Mutating a nanobody against a DUF6873 domain-containing protein

The surface covered by this nanobody, on a DUF6873 domain-containing protein from Anaerococcus, consisted mostly of loops and strands, with acidic side chains and lysines scattered among hydrophobic ones. All structures and binding effects described here were computed, not measured.

Target sequence: MLIISNKSKKEFRDFLDDKKFEYIETIDNPNLDIRIADHPDLSIFILDEENVVIDKAVVDYYKEKISGVNFINGENVEAKYPRDSIYNIYMGSDYFIHNDQTEKNILQFMNKNIYKHYFTRQGYSRCSVVPMGDKILTSDYGIYKTLKDKIEVVLLSEENIPLDGFDNGFLGGTCGFFENTLIFNGNIEKLNSYETIKMEAKKSGIKLLYPNNCDLFDTGSLIFVK

Starting nanobody: QVQLVESGGGSVQAGGSLRLSCVASGDTSIIRTVGWFRQAPGKEREGVAALNVKSGETYYADSVKGRFTVSLDNAKNTVYLQMNSLKPEDTALYYCAAKRRPPGQNSYDYVWRYWGQGTQVTVSA

Predicted structure:
Amino acid sequence: MLIISNKSKKEFRDFLDDKKFEYIETIDNPNLDIRIADHPDLSIFILDEENVVIDKAVVDYYKEKISGVNFINGENVEAKYPRDSIYNIYMGSDYFIHNDQTEKNILQFMNKNIYKHYFTRQGYSRCSVVPMGDKILTSDYGIYKTLKDKIEVVLLSEENIPLDGFDNGFLGGTCGFFENTLIFNGNIEKLNSYETIKMEAKKSGIKLLYPNNCDLFDTGSLIFVK
Amino acid sequence: QVQLVESGGGSVQAGGSLRLSCVASGDTSIIRTVGWFRQAPGKEREGVAALNVKSGETYYADSVKGRFTVSLDNAKNTVYLQMNSLKPEDTALYYCAAKRRPPGQNSYDYVWRYWGQGTQVTVSA
Repeated sequence: MLIISNKSKKEFRDFLDDKKFEYIETIDNPNLDIRIADHPDLSIFILDEENVVIDKAVVDYYKEKISGVNFINGENVEAKYPRDSIYNIYMGSDYFIHNDQTEKNILQFMNKNIYKHYFTRQGYSRCSVVPMGDKILTSDYGIYKTLKDKIEVVLLSEENIPLDGFDNGFLGGTCGFFENTLIFNGNIEKLNSYETIKMEAKKSGIKLLYPNNCDLFDTGSLIFVK
Repeated sequence: QVQLVESGGGSVQAGGSLRLSCVASGDTSIIRTVGWFRQAPGKEREGVAALNVKSGETYYADSVKGRFTVSLDNAKNTVYLQMNSLKPEDTALYYCAAKRRPPGQNSYDYVWRYWGQGTQVTVSA
């Protein structure tokens, strides 16, 4: 099941319907800036196949929509950066990328399960990363520099990604990874980094999936639960 | 299917050393990370150390950093936990565990799927 922003375009919702994806739309988090209150990667973090941490301000909405998982009442976000980013963590197989503002239940999980913290100043770490199986792609130089000697990471060109009310959104906020498939919410073929993304997906045996009839839009990632 | 068997536990005085072994058998090619966990009486099980078998990267809990070392012998399919400067609070049942390579399915499913039976470590004052 997909969790997508309630601001997702009709073309993308139609694309998901045609591909037979089950999805739910977010509810706005009242503690966030209204322009990004719909972003799932600012309120929700998947720990594992059975456990989800969600900002307690909105967790009851998701309890009614999603079954077969345990819900952990997470700390409330705050509207001002960096406290709006406490859920926006990229988790690899045995590490996580974040600043020093990780939500407390998530941090406890990471410590108990010996995930290595690769510290970056970037609080929006999840949406700064395009997941690619065992490797990651990013245009954030701080993330690239920190991880280039630790894991397989590819530096991407900077992109101009629409996000209403902001000068620029994040490429990672347009996508999600599930079952060896990288899904984008719009057409990626105009990206400066398109050929790099295509090549890295082929190298990793990862399927690229996206609609051809709408542009990319930063909607706070595509989150898969179960 | 992967099977993990621990050995090397025992009793030692504070300041002493022990080396635990974890021998993996079965389809070991699917193993990505091997980790050591411990559970003291009345406490929850906690992660102690881990090793990524592909990259060689190692990870340690703060409570053991600088005292414990995890290593791999590929020829023997064996992961070791060298425990130095042992303290009474290191007394616990120690488990070896393994994560598998993702099969190309859910990338958020990084659970410890394979567990050994445990080996007891007792550190006396």

Numbering runs sequentially along each chain, not by an antibody scheme, and residues belong to the nanobody unless assigned to the target. In the starting model, T33 and N52 hydrogen-bonded to target D94, while F37, A50 and W112 gathered around target I114. Framework residues E44 and G47 held target K112, and CDR3 reached across to target I46 and N180. Each candidate was made from the best design so far, the current lead, and compared with it.

Upon P102->K, the complex was predicted to form about as readily, and the starting design remained the current lead. Neither proline nor lysine made a lasting target contact from this CDR3 position, so the added charge apparently found no partner.

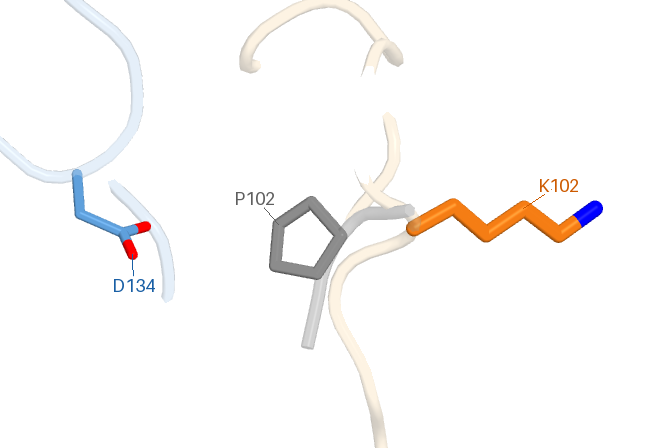
P102->K near target D134, with the old side chain gray, the new one orange and the target residue blue. In every panel, a dashed line is a polar contact in that particular model; the text follows the consensus of the predictions, so the two can differ.

R32->F + G104->R made the nanobody a stronger predicted binder, and both mutations were kept. In CDR1, F32 rested against target S93 and D94, replacing arginine's hydrogen bond to target S93 and salt bridge to target D134. In CDR3, R104 lay against the acidic target E179, and the backbone hydrogen bond to target N180 passed from position 104 to Q105. Either mutation could have supplied the gain.

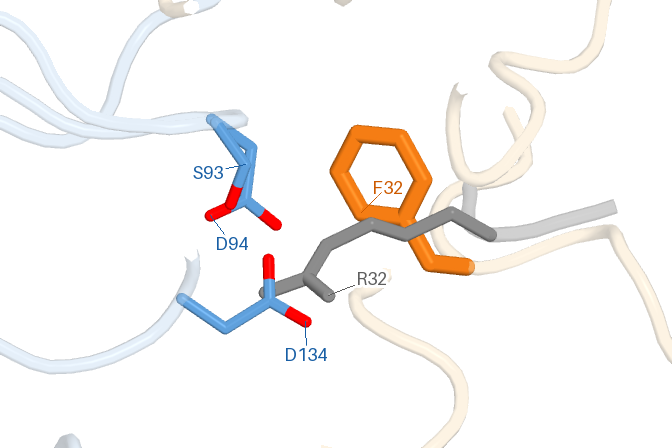
R32->F with target S93, D94 and D134.

When Y59->M was introduced, the modelled complex was far tighter, and this candidate became the current lead. The CDR2 tyrosine had leaned on target I114 and K116, whereas methionine lay against target D94 and K116. A flexible side chain may fit here better than a rigid ring, though the modest contact changes hardly explain so large a gain.

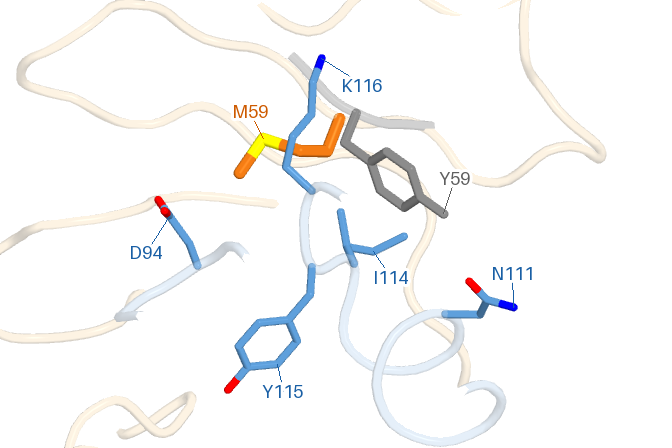
Y59->M with target D94, I114 and K116.

E57->I + S107->I was computed to be favorable, and both were carried forward. In CDR2, I57 gave up glutamate's salt bridges to target K116 and K150 but stayed against the latter, whose hydrocarbon stem could suit isoleucine. Exposed salt bridges often contribute little because water competes for the charges. In CDR3, S107 had grazed target M91, and I107 had no consistent partner. Nearby, R104 and Q105 gained hydrogen bonds to target N180, so some benefit may have been indirect.

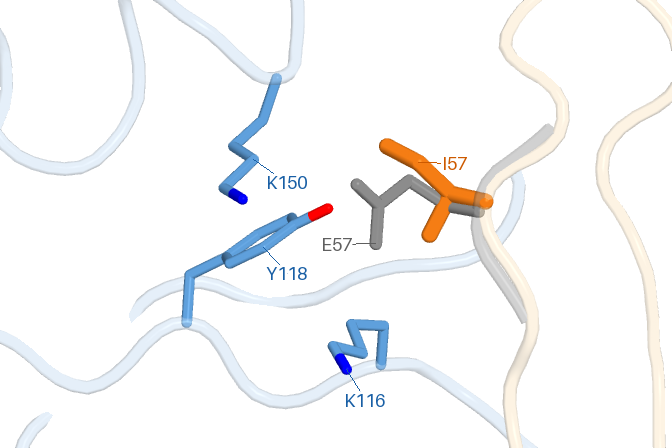
E57->I with target K116, Y118 and K150.

Upon Q105->R + Y110->R, the complex was predicted to form far less readily, and the pair was dropped. R105 lost glutamine's contacts with target F177 and N180. R110 sat against target G92 and S93 without the backbone hydrogen bond that Y110 had made to target Y115. The nanobody shifted, and R104 lost its hold on target E179 and N180, suggesting a wider disturbance of CDR3.

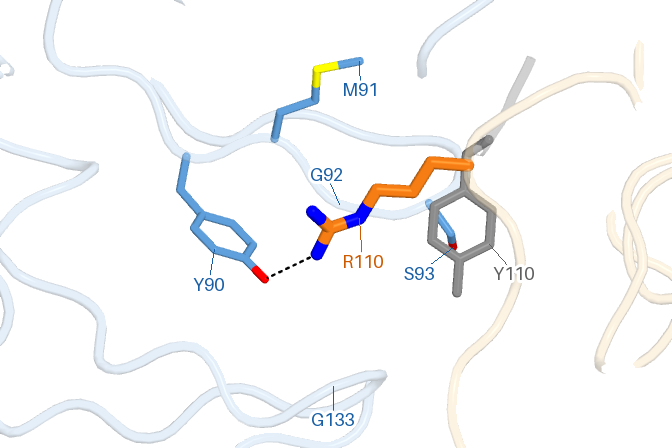
Y110->R with target M91, G92 and S93.

T33->S + V111->Y left the nanobody a weaker predicted binder than the current lead. S33 in CDR1 preserved the hydrogen bond to target D94, while Y111 in CDR3 found no stable contact where valine had brushed target D48. Elsewhere, contacts were both gained and lost, the losses including M59 against target D94. These changes did not single out either mutation.

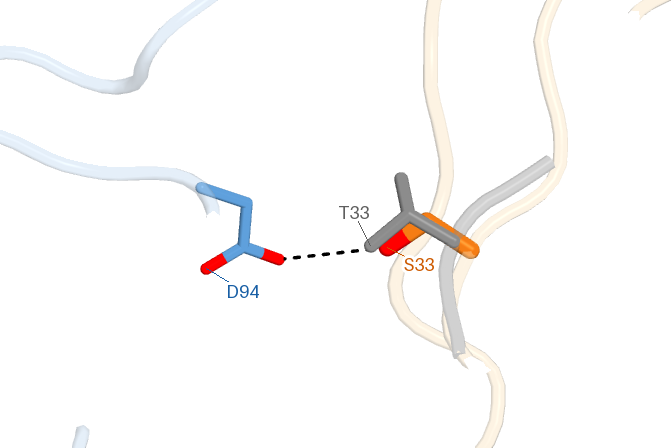
T33->S with target D94.

When R104->H + W112->Q was introduced into CDR3, the modelled complex was far weaker. Histidine, shorter and mostly uncharged, only skimmed target E179 and N180, where arginine had made a salt bridge and a backbone hydrogen bond. Q112 lost tryptophan's packing and hydrogen bond at target N113 and scarcely reached target E49. Loosening separate parts of the interface together probably explains the large loss.

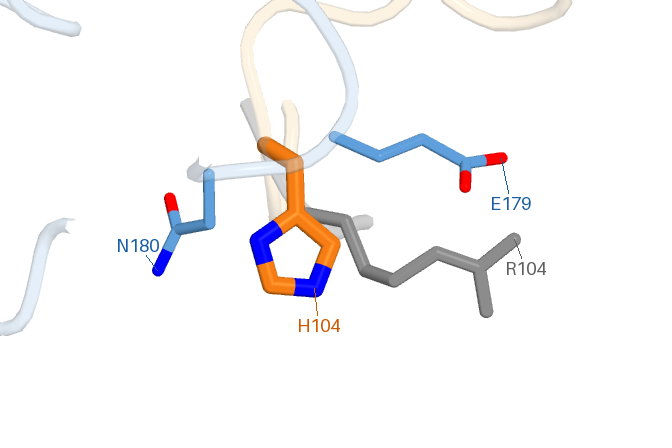
R104->H with target E179 and N180.

N106->T + Y108->P, also in CDR3, was computed to be unfavorable. Y108 had nestled among target I46, D48, E49 and F224, hydrogen-bonding to the backbone of the last. Proline instead met target S93 and D134 as the nanobody moved. T106 exchanged packing at target E179 for a hydrogen bond to target N180, and R104 lost its salt bridge. Proline's constrained backbone may have redirected the loop, but its effect was not isolated.

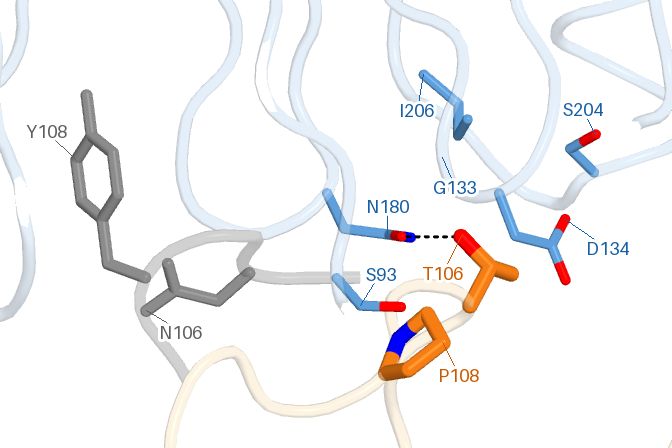
N106->T + Y108->P with target S93, D134 and N180, the old binder overlaid on the new pose.

Upon R104->Y + N106->L, the complex was predicted to form less readily. Both positions still touched target E179, but the salt bridge vanished, as did the hydrogen bonds from positions 104 and 105 to target N180. Simply covering this polar loop seemed a poor substitute for pairing with its charge and hydrogen-bonding groups.

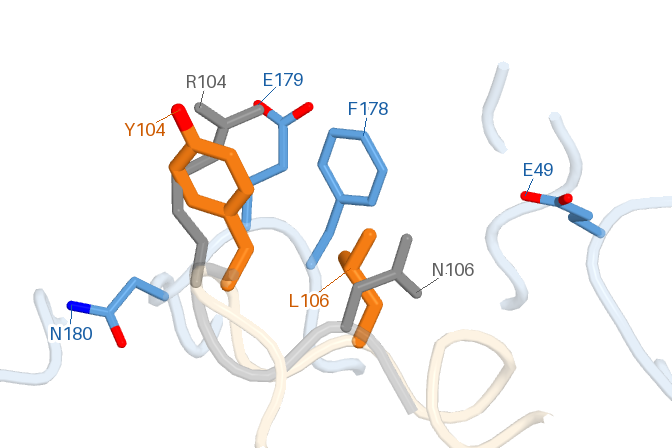
R104->Y + N106->L with target F178, E179 and N180.

K99->N made the nanobody a far weaker predicted binder. Like lysine, asparagine at this CDR3 position hydrogen-bonded to the backbone of target S93, yet M59, Q105 and Y108 each lost contacts elsewhere. Lysine's reach, or its positive charge near target D94, may have mattered in a way the retained bond did not reveal.

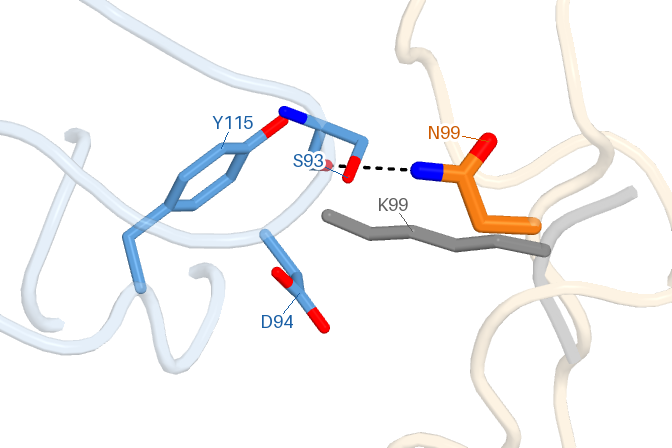
K99->N with target S93, D94 and Y115.

When A50->W + W112->N was introduced, the modelled complex was far weaker. A50 in CDR2 had sat against target I114, and W112 against target N113. The candidate could not be placed reliably, so its contacts were unknown. Crowding at position 50 and loss of the large ring at 112 were both plausible causes.

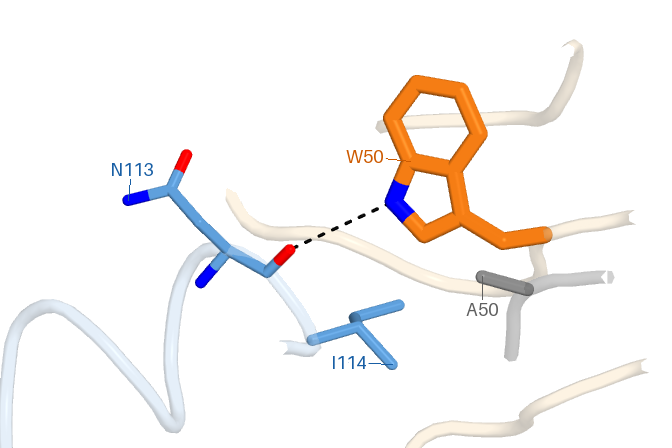
A50->W with target N113 and I114.

K99->Y + R104->H was computed to be strongly unfavorable, and again no trustworthy binding geometry emerged. The pair replaced positively charged residues that had engaged target S93 and target E179, respectively. This fitted the earlier losses at both positions without showing how much each contributed.

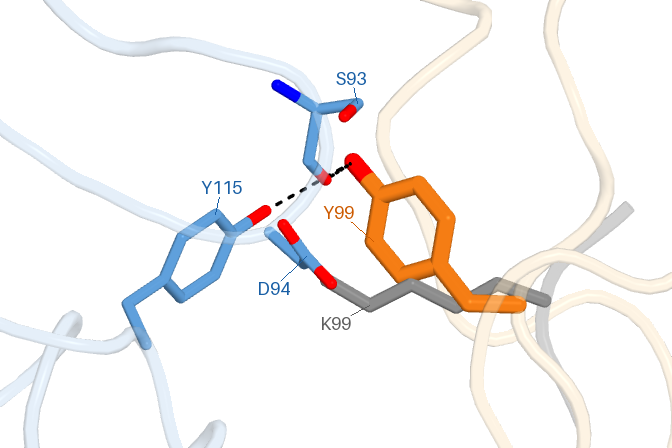
K99->Y with target S93, D94 and Y115.

Upon A50->S, the complex was predicted to form less readily. Serine still touched target I114, and although some contacts appeared elsewhere, M59 parted from target D94. A hydroxyl is costly to bury against a hydrocarbon side chain, which may explain why so small a change hurt.

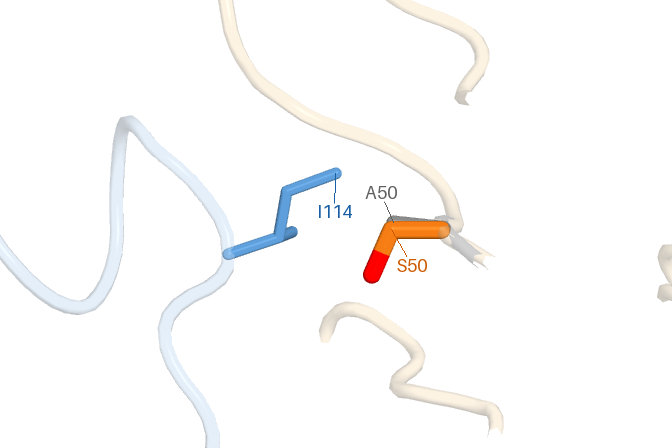
A50->S with target I114.

Y108->Q + Y110->A left predicted binding about the same, so the current lead stood. Q108 kept tyrosine's packing against target I46 and D48 and its hydrogen bond to the target F224 backbone, adding a backbone bond to target E49. A110 still touched target S93 but lost the bond to target Y115, which K99 now engaged. In this combination, neither aromatic ring appeared essential.

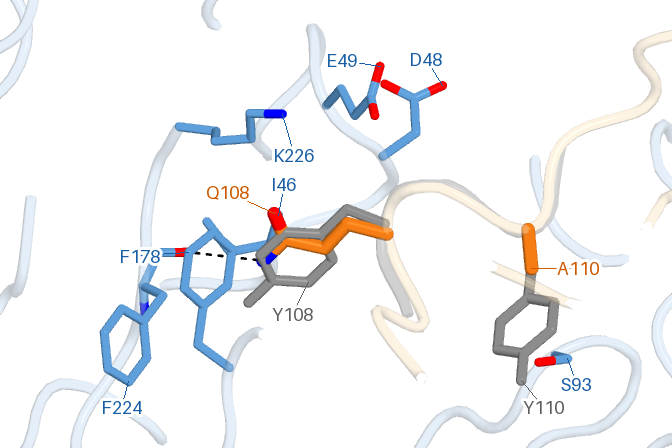
Y108->Q + Y110->A with target I46, D48, E49, S93 and F224.

When I107->P was introduced, the modelled complex was about as tight, and the mutation was not kept. Proline met target F178 where isoleucine had no regular contact, a reminder that an added contact need not improve a design.

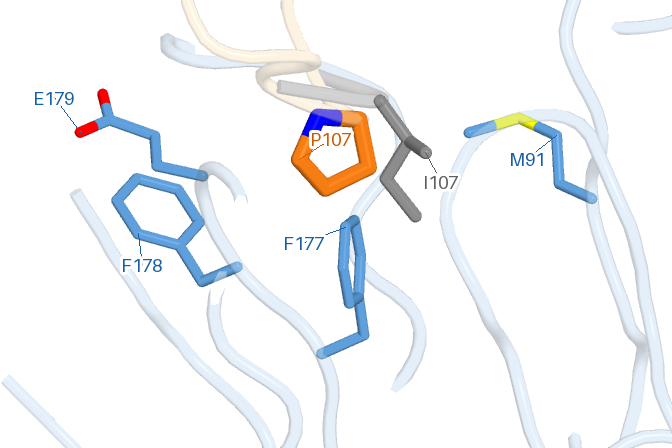
I107->P with target M91, F177, F178 and E179.

T33->K + Y110->N was computed to be strongly unfavorable. K33 lay against target D94 without threonine's hydrogen bond to it, bonding instead to the target I114 backbone. N110 left target S93 and hydrogen-bonded to target L47 and Y115. I57 and M59 also lost packing, so the longer lysine may have disturbed CDR2, though either mutation could have been responsible.

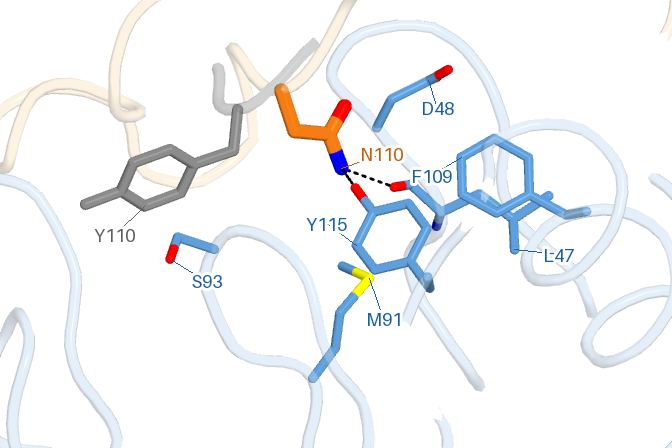
Y110->N with target L47, S93 and Y115.

The best design overall carried R32->F + E57->I + Y59->M + G104->R + S107->I. Its interface was confidently modelled, and its predicted binding was far better than that of the starting nanobody.

Final sequence: QVQLVESGGGSVQAGGSLRLSCVASGDTSIIFTVGWFRQAPGKEREGVAALNVKSGITMYADSVKGRFTVSLDNAKNTVYLQMNSLKPEDTALYYCAAKRRPPRQNIYDYVWRYWGQGTQVTVSA

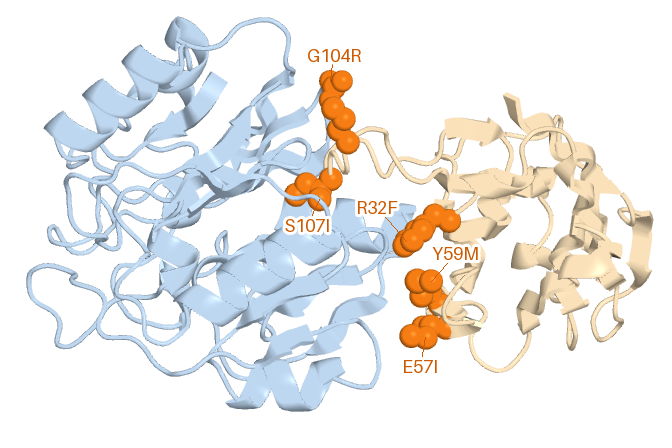
The final complex, with the target pale blue, the nanobody pale orange and the mutated side chains as orange spheres.

The predictions favored a binder that held several patches together. Around target S93 and D94, they favored lysine at 99, alongside hydrogen bonds from T33 and N52 and packing from F32. Across target I114, K116 and K150, they favored nonpolar side chains: a small alanine at 50, a flexible methionine at 59 and, less certainly, isoleucine at 57. At target E179 and N180, the best design offered a positive R104 and a polar Q105, while W112 covered target N113, although these positions were only mutated in pairs. Position 108 could reach target I46, D48 and F224 as either tyrosine or glutamine.

The clearest things to avoid were replacing K99 and adding polarity at 50. Paired mutations also argued against bulk at 50, lysine at 33, proline at 108, arginine or asparagine at 110, and giving up R104 or W112. Lysine at 102 and proline at 107 were tolerated but brought no predicted gain.